Designing a minibinder against a Burkholderiales peptidoglycan endopeptidase

A protein surface that mixes greasy, polar and charged groups poses a chemical problem: a binder must cover the greasy parts without stranding the others away from water. Here that surface is a stretch of helices and loops on a peptidoglycan endopeptidase from Burkholderiales, and the binder has 67 residues. All structures and outcomes below come from computation, not from measurement.

Target sequence: MAAVTIRDAERYLGMVYQPGVFDCASLAVLVQHDLFGRTVSLPGAADRARGRRGQAREITRQHVAAPLSQPATGCAVLLWQDAGFGEPPFNRQWHIGTVFLHQGAVWVLHAANETQGVALKRLSDLTRQGMHLEGFYQWI

Starting binder: SRSARSFKLSSAERKFLKAGLKDIGNNAKTRKERVRALEKLLKEAKKRGFSEDLIFLIEFLLEQAKQ

The two are predicted to dock like this:
């Protein structure tokens, strides 16, 4: 069985993002099932779209993933950005992506938003663009 | 198995999926409604003879909605 590489991540690029139906967590679940053979049970996208700040963080609080000290291909990465409104810590807009290690860099596959859809970016580019790294997690 | 698998949907398939998911997101308010709408979308995709990759994706979304 061939190891999963960043080339496998490219097959998801350009997929549509639709709040309530297919969001950042939806992609993470799909990729785990499709590429890594893992079944991840999460609340539905509609419930997440109706939720508040910390949606992706709430997913990890359901004990479906455990923290990692080092990133690994196939692990989750949890990020957040300033929503532009609200008081800390409630001003955080959470995102979850899937890590692909490639040539010494951490790449993140994630469903970004309706405009970009599914994108693959270096973690360093995401953080340079204002996202904050919360941590890496191994799906259980 | 994931060999030969690709989500390189055709332009027609991407349009179909985008319109279908947007309609569901806007109009299906309950879990039952979302499940029914996804079942209808799946049936229509099969009727039109769309790719196995599109069928797989809609089936995945349907199973997620049932949770």
């Amino acid at each position: 069985m061939a190891a999963v590489t960043i080339r496998d991540a490219e097959r998801y690029l350009g997929m549509v993002y639709q709040p309530g139906v297919f969001d950042c967590a939806s992609l993470a679940v799909l990729v785990q099932h499709d590429l890594f053979g893992r079944t991840v049970s999460l609340p539905g996208a509609a419930d997440r779209a109706r939720g508040r700040r910390g949606q992706a963080r709430e997913i990890t609080r359901q004990h479906v993933a455990a923290p990692l000290s080092q990133p690994a291909t196939g692990c989750a990465v949890l990020l957040w950005q300033d929503a532009g409104f609200g008081e800390p810590p409630f001003n955080r807009q959470w995102h979850i992506g899937t890590v692909f290690l490639h040539q010494g860099a951490v790449w993140v596959l994630h469903a970004a938003n309706e405009t970009q859809g599914v994108a693959l970016k270096r973690l360093s580019d995401l953080t340079r663009q204002g996202m904050h790294l919360e941590g890496f997690y191994q799906w259980i | 198995s994931r060999s030969a698998r690709s989500f390189k949907l055709s332009s027609a398939e991407r349009k179909f999926l985008k319109a279908g998911l947007k309609d569901i997101g806007n109009n299906a308010k309950t879990r039952k409604e979302r499940v029914r709408a996804l079942e209808k979308l799946l049936k229509e995709a099969k009727k039109r003879g769309f790719s196995e990759d599109l069928i797989f994706l809609i089936e995945f979304l349907l199973e997620q909605a049932k949770q």

Each design changes the best binder so far, called the parent, and is compared with it. The starting binder has no reliably predicted position on the target.

1. In the computational model, does R5H+L21F+I24V+L57W tighten or loosen the complex? It tightens it, and this design becomes the parent. The binder now has a defined pose. In its first helix, F21 lies against target V16, Q18, V21 and F22, and V24 against target V21. In its third helix, W57 meets target R11, Y12, M15 and L30, while H5, in the N-terminal loop, makes no lasting contact. The broad new rings plausibly help cover greasy surface, but no change is tested alone.

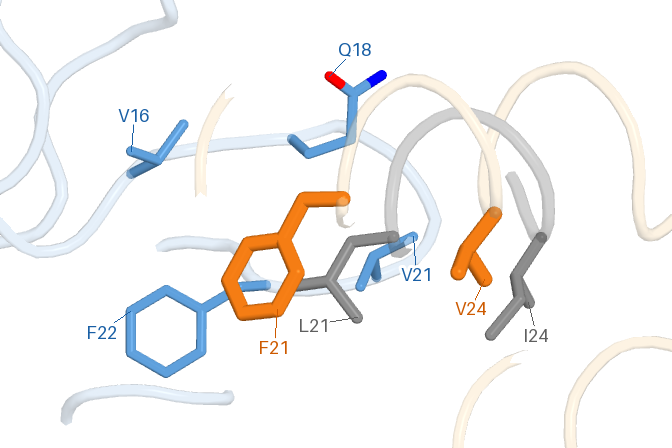
L21F and I24V beside target V16, Q18, V21 and F22, with old side chains gray, new ones orange and target residues blue. Dashes in these pictures mark polar contacts in a single prediction; a bond that most other predictions lack is treated as absent in the text.

2. In which direction does K8R push predicted binding? Upward, so the change is kept. In the binder's loop, K8 only grazes target E10 and L13; R8 grazes these and R11 too. Farther off, binder F56 gains packing on target L30, and W57 on target V16 and F22. Arginine offers more hydrogen-bonding groups than lysine, but its light contacts suggest that the benefit may lie in how the whole binder settles.

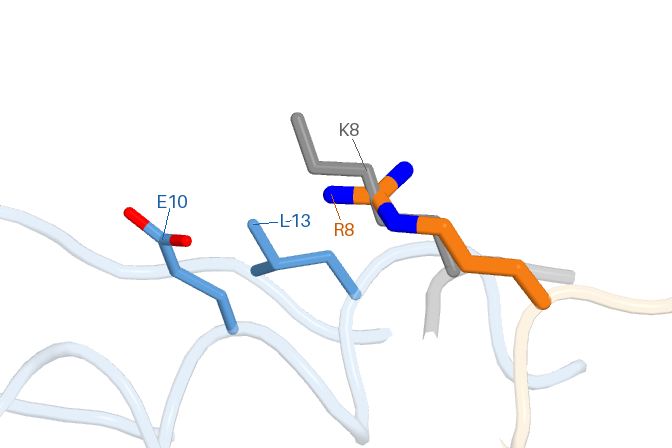
K8R near target E10 and L13.

3. Is modelled binding better after F7K+F56H+F60I+L61Y, or not? It is worse, and the parent stays. The design no longer docks reliably. In the parent, the loop's F7 rests on target R11, Y12 and M15. Along the third helix, F56 covers target L30 and D34, F60 covers V29 and L30, and L61 meets F22. Replacing so much hydrophobic packing probably costs the pose, though the blame cannot be divided.

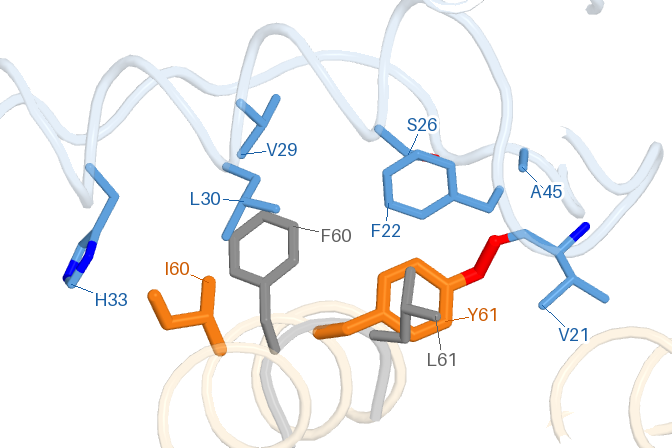
L61Y and F60I with target V21, F22, S26, V29, L30, H33 and A45.

4. What is the likely effect of V24I? Likely a loss in predicted binding, so valine stays. Both side chains pack from the first helix against target V21, and the contacts do not explain the difference. Isoleucine's extra carbon may simply fit less well.

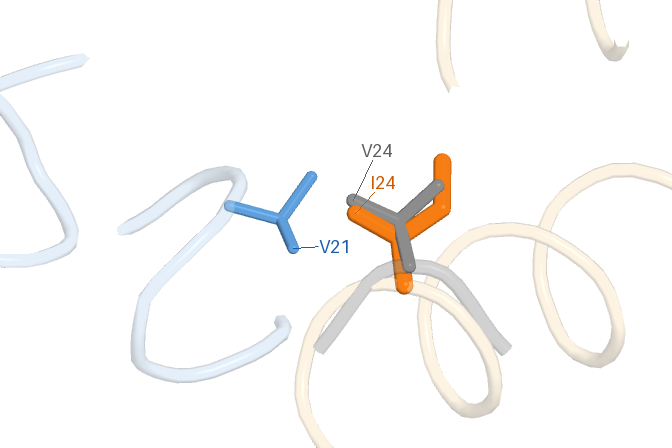
V24I beside target V21.

5. Is the S3D variant predicted to bind worse than the parent? Yes, worse, and it is dropped. S3, in the binder's loop, brushes target R7 and D8, whereas the aspartate version has no dependable pose. A negative charge near target D8 could be unwelcome, although with R7 also nearby this is only a guess.

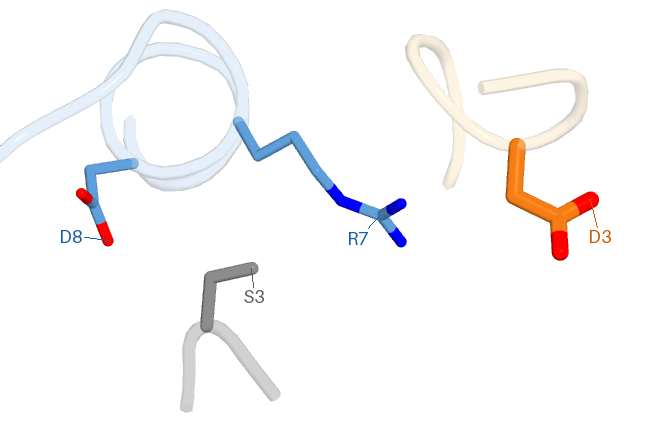
S3D near target R7 and D8, with the variant laid onto the parent's pose.

6. Does R2H+S11A+R14N+L38F tighten or loosen the modelled complex? Neither; it is about the same, and the parent is retained. The loop loses the faint touch of R2 on target D8. In the first helix, position 11 stays off the target, while N14 newly grazes target G14 and V16. In the second, F38 reaches target V21, which L38 does not. These effects may be small or may cancel, so extra contact need not mean progress.

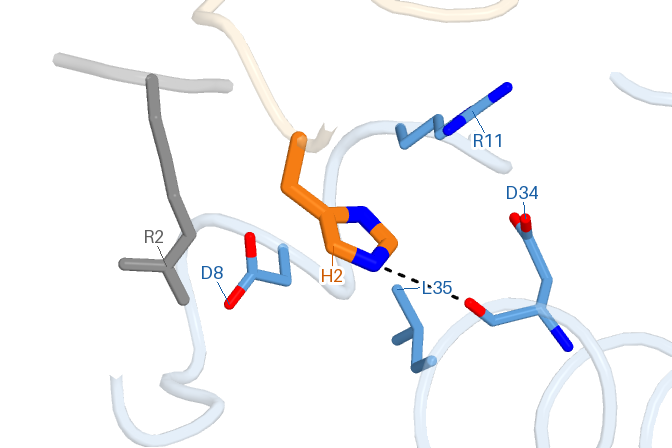
R2H with target D8, R11, D34 and L35, the old binder laid onto the new pose.

7. Which way does S1T+R34A+L61M+Q64I move predicted binding? Sharply downward, so none of it is kept. No trustworthy pose remains. In the parent, S1 has no steady contact, but the second helix's R34 hydrogen-bonds to the backbone of target G20 and packs on A46, a reach alanine cannot match. In the third helix, L61 meets target F22 and Q64 skims V29. Losing R34 or L61 is a plausible cause, but neither is isolated here.

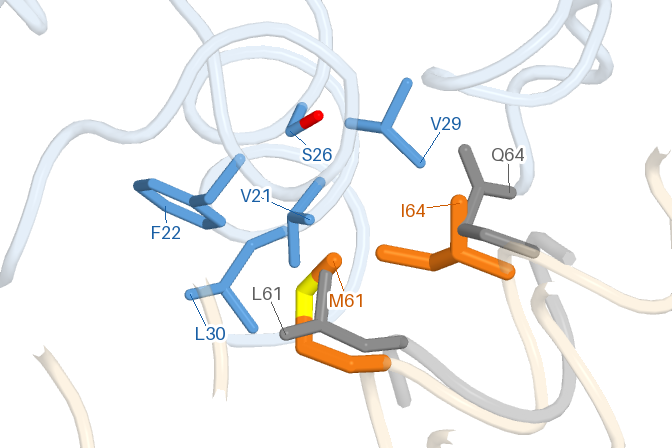
L61M and Q64I with target V21, F22, S26, V29 and L30.

8. Does the model show better binding after F7L+F56H+F60V, or not? No, it shows worse, and the phenylalanines stay. Binder L7 keeps target R11 but loses Y12 and M15. H56 gains a hydrogen bond to target D34 but leaves L30, and V60 meets target L30 and H33 in place of V29 and L30. The binder shifts, with W57 sliding from target V16 and F22 to R11, Y12 and L30. The new bond apparently cannot repay the lost aromatic packing.

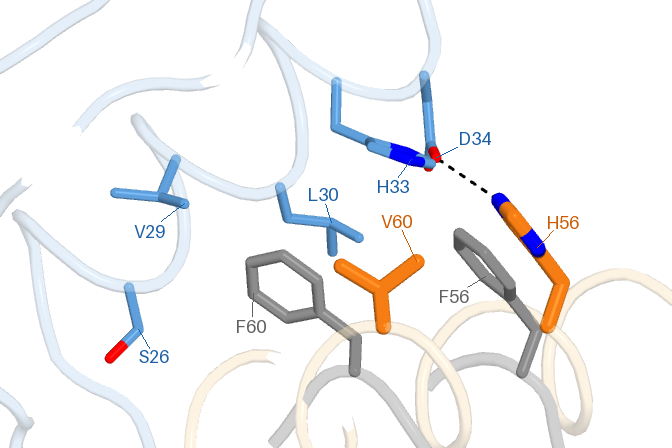
F60V and F56H with target S26, V29, L30, H33 and D34.

9. What is A4P+S6N+E39K likely to do? Likely a large gain in modelled binding, and this is the new parent. Where A4 has no steady contact, P4 packs on target R11 and L35, and N6 presses on R11, which S6 only skims. Position 39, in the second helix, stays off the target. Binder H5 now hydrogen-bonds to target D34, R8 bonds to the backbone of target E10, and F7 trades packing on target R11 for L30. Binder L61 leaves target F22. Proline restricts the backbone and may hold the loop in a useful shape, though the changes share the credit.

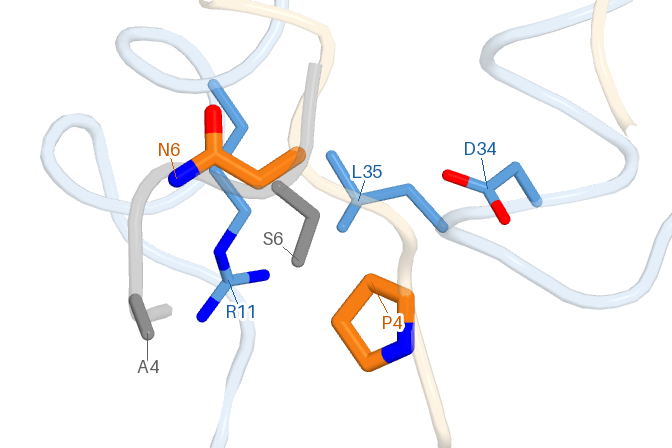
A4P and S6N with target R11, D34 and L35, the old binder laid onto the new pose.

10. Is the G25A variant expected to bind worse than the parent? No, better, and it is carried forward. In the first helix, G25 scarcely reaches target V21, whereas A25 packs on target Q18. Alanine adds a small nonpolar surface and favors a helix more than glycine does; either could account for the gain.

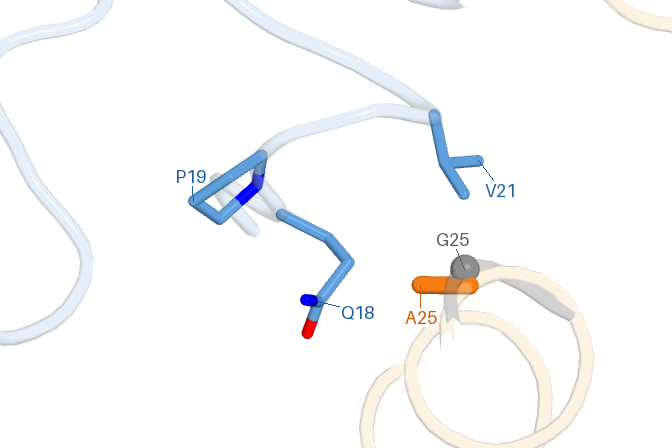
G25A with target Q18, P19 and V21.

11. In the model, does E33A strengthen or weaken the complex? Neither to any real degree, so the parent stands. This second-helix position makes no steady target contact as glutamate or alanine, which probably explains why its charge matters so little.

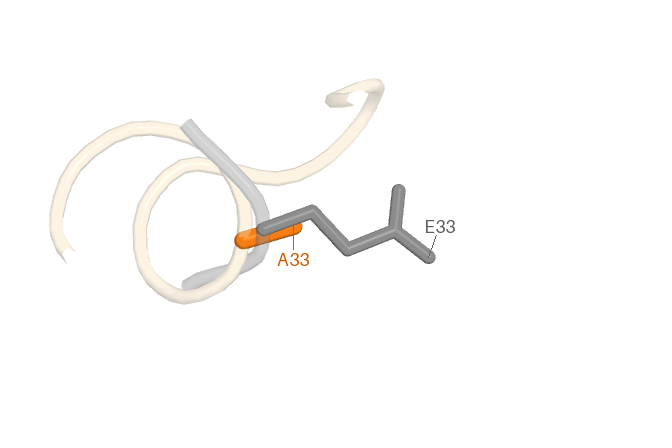
E33A, with no target residue close enough to be drawn.

12. In which direction does L17I+K18H+F56Y+F60L push computed binding? Far downward, and the design is set aside. In the first helix, position 17 grazes target V16 either way, but H18 only brushes V16 where K18 packs on it. Binder Y56 exchanges packing on target L30 and H33 for packing and a hydrogen bond with D34, and L60 keeps target L30 but loses V29. The loop suffers too: P4 leaves target L35, H5 loses a hydrogen bond to D34, and R8 loses its backbone bond with R11. As in design 8, a polar ring at 56 bonds to the target within a design that fares worse overall.

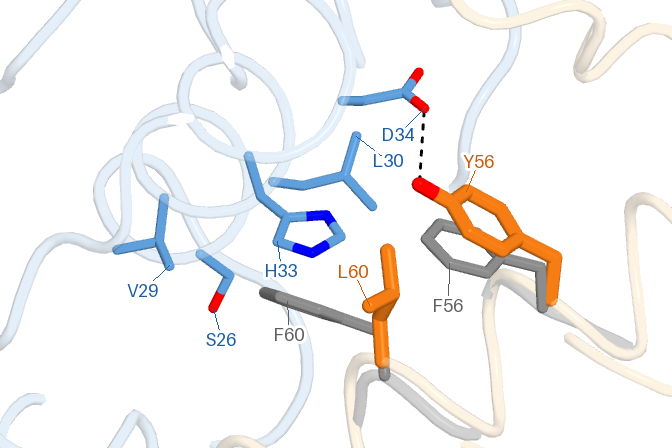
F56Y and F60L with target S26, V29, L30, H33 and D34.

13. Is predicted binding better after K43R, or not? Not better; it is essentially unchanged, and lysine stays. The swap preserves a positive charge in the second helix, and neither side chain engages the target.

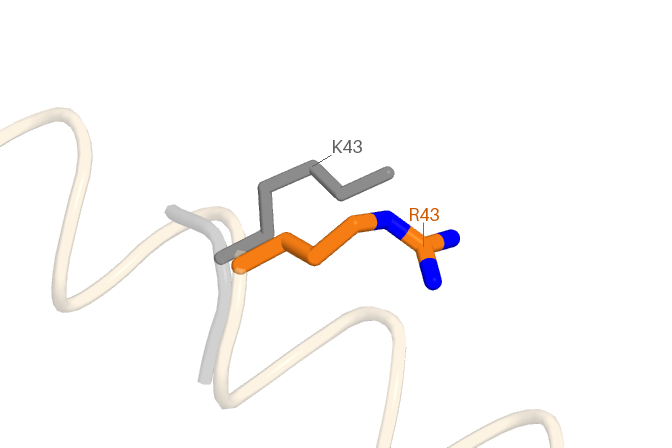
K43R, with no target residue near enough to be shown.

14. What is the likely effect of W57F? The predicted effect is weaker binding, so tryptophan is retained. Binder W57 spans target M15, V16 and F22; the smaller F57 keeps M15 and F22 but trades V16 for L30. In the loop, R2 gains a salt bridge with target D8 while nearing the like charge of R11, and S3 bonds to target D34. However, P4 leaves target L35 and H5 loses its backbone bond to D34. The larger ring seems to seat the whole binder better.

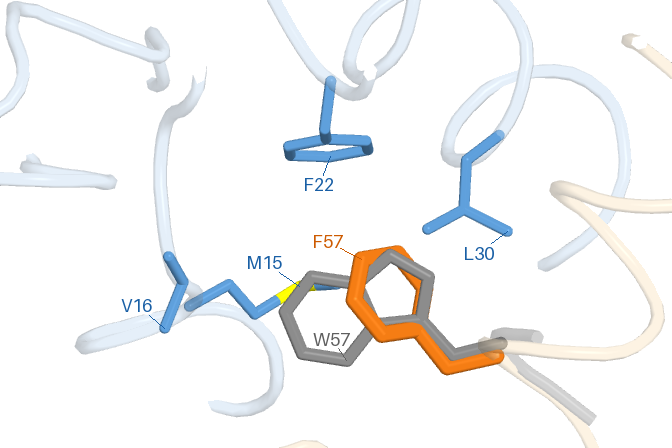
W57F with target M15, V16, F22 and L30.

15. Is the L61F variant a poorer binder than the parent in the model? Yes, far poorer, and it is discarded. Binder L61 by now packs on target V21, and with phenylalanine the model finds no reliable pose. The tyrosine and methionine designs also lose their poses, amid other changes, so this spot may need leucine's particular shape rather than just a greasy group.

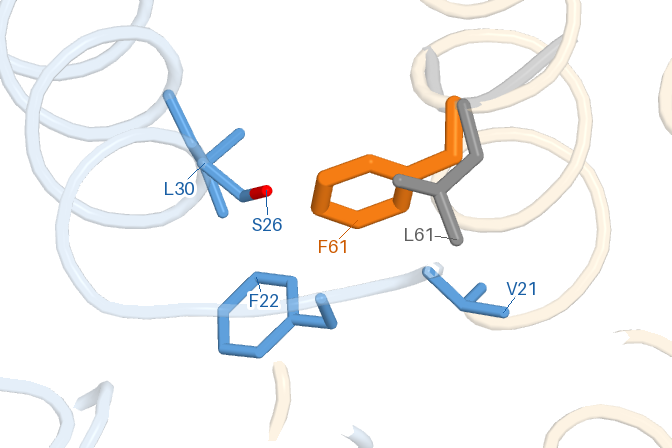
L61F with target V21, F22, S26 and L30.

16. Does F21W+F60M+L61H tighten or loosen the computed complex? It loosens it greatly, and the parent remains. The pose becomes uncertain. In the parent, F21 fits against target V16, Q18 and V21, F60 against V29 and L30, and L61 against V21. A bulkier ring, a flexible chain and a polar ring could each disturb this packing, and design 15 suggests that replacing L61 might suffice.

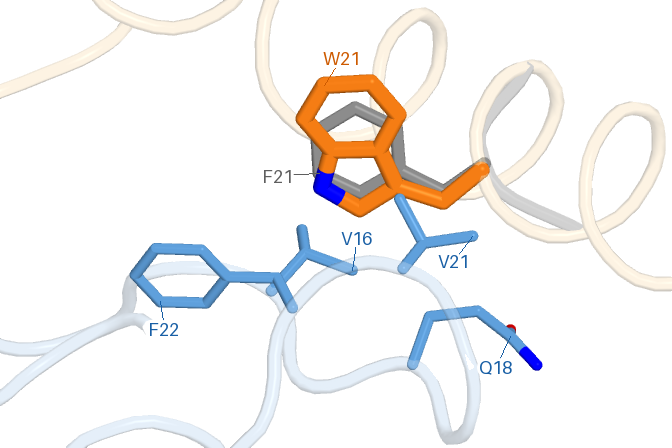
F21W with target V16, Q18, V21 and F22, the variant laid onto the parent's pose.

17. Where does F7R send predicted binding? Steeply downward, so F7 stays. The parent's F7 makes a backbone-to-backbone hydrogen bond with target R11 and sets its ring against Y12, M15 and L30. Arginine merely brushes target R11. The binder shifts, and its first helix gains packing on target G14, V16 and F22, but P4 leaves target L35 and H5 loses its bonds to D34. A charged side chain seems ill suited to the greasy patch that holds this loop.

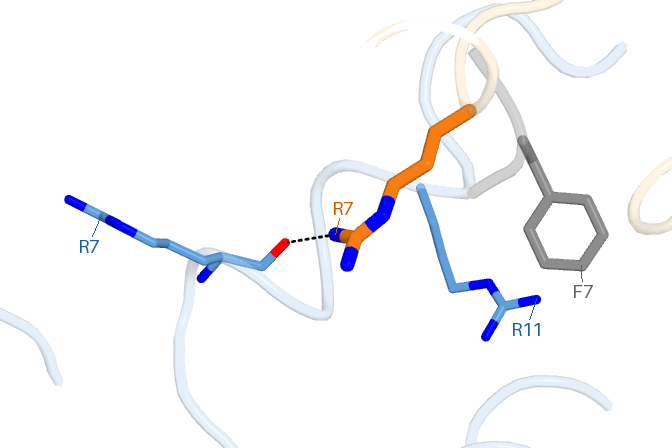
F7R with target R7 and R11, the old binder laid onto the new pose.

18. Is modelled binding better after S3K+R14N+K15R, or not? Better, yes, and this becomes the parent. Binder K3 grazes target R11 where S3 grazes D34. In the first helix, N14 skims target G14 and V16 just as R14 does, and position 15 stays clear. Binder R8 gains packing on target L13 but loses its backbone bond with R11, while F56 gains target D34 and loses L30. These exchanges do not clearly explain the gain, and R14N also appears in design 6, which brings none.

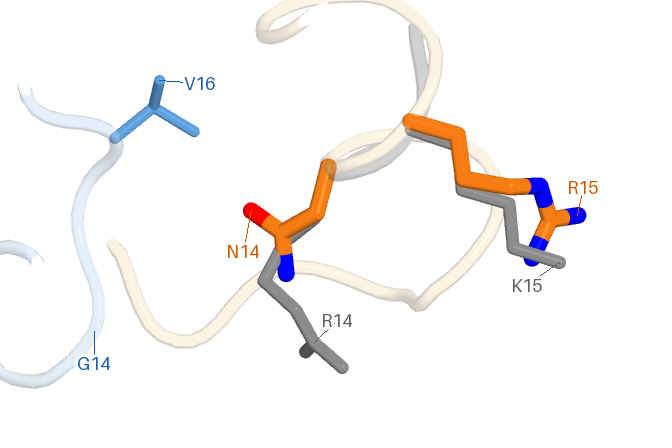
R14N and K15R with target G14 and V16.

19. What is F7K likely to do to computed binding? Likely a large loss, and the parent is kept. Binder K7 only grazes target E10 and L13, giving up the backbone bond with R11 and the packing on Y12, M15 and L30. The pose moves, bringing binder L17 onto target V16 and F21 onto M15 and F22, while P4 again leaves target L35 and H5 loses its bonds to D34. Together with the arginine and leucine designs, this suggests that the loop depends on a large hydrophobic ring here.

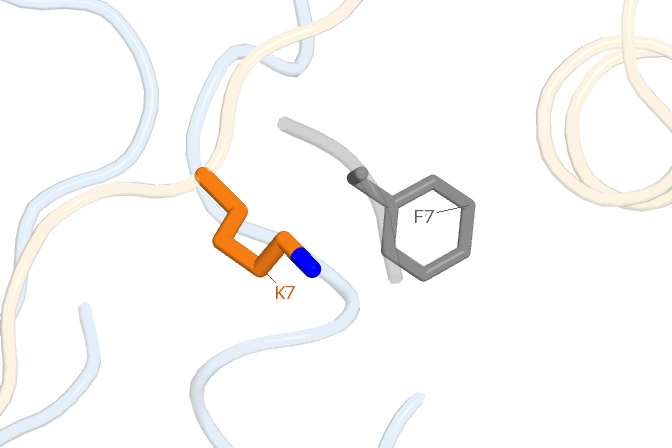
F7K, with the old binder laid onto the new pose and no target residue close enough to be drawn.

The best binder overall is design 18, which accumulates the changes of designs 1, 2, 9, 10 and 18. It is predicted to bind far better than the start, with a confidently modelled interface.

Final binder: SRKPHNFRLSSAENRFLKAGFKDVANNAKTRKERVRALKKLLKEAKKRGFSEDLIFWIEFLLEQAKQ

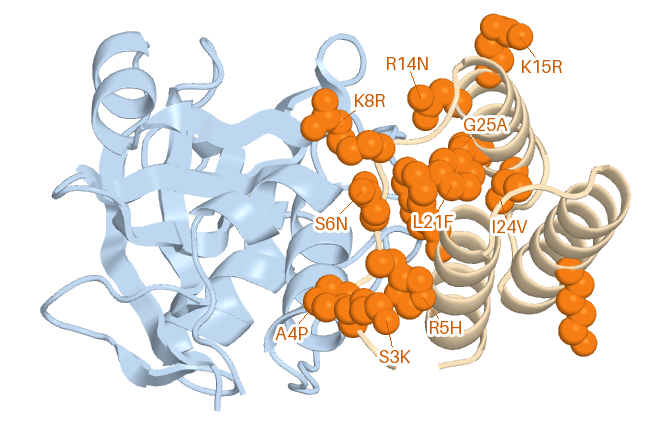
The whole final complex, with the target pale blue, the binder pale orange and side chains that differ from the start as orange spheres.

What does this target want from a binder? The predictions favor a hydrophobic core with a hydrogen-bonded loop beside it. In that loop, F7 covers target Y12, M15 and L30 and pairs with the backbone of R11. Around it, P4 packs on target R11, D34 and L35, H5 bonds to D34, and R8 bonds to the backbone of E10.

On the first helix, the predictions favor F21 against target V16, Q18 and V21, with small nonpolar V24 and A25 beside it and K18 lying on target V16. On the third, they favor the large ring of W57 over target M15, V16 and F22, and leucine at 61 against target V21. Binder F56, on target H33 and D34, F60, on V29 and L30, and R34, bonded to the backbone of G20, complete the interface. The evidence for these, as for P4, H5, K18 and F21, comes only from combined changes.

The predictions argue against a positive charge at binder position 7, aspartate at 3, isoleucine at 24, a smaller ring at 57 and an aromatic ring at 61. They show no advantage in trading packing at 56 for a hydrogen bond, and little response to the changes tried at 33 and 43, away from the interface.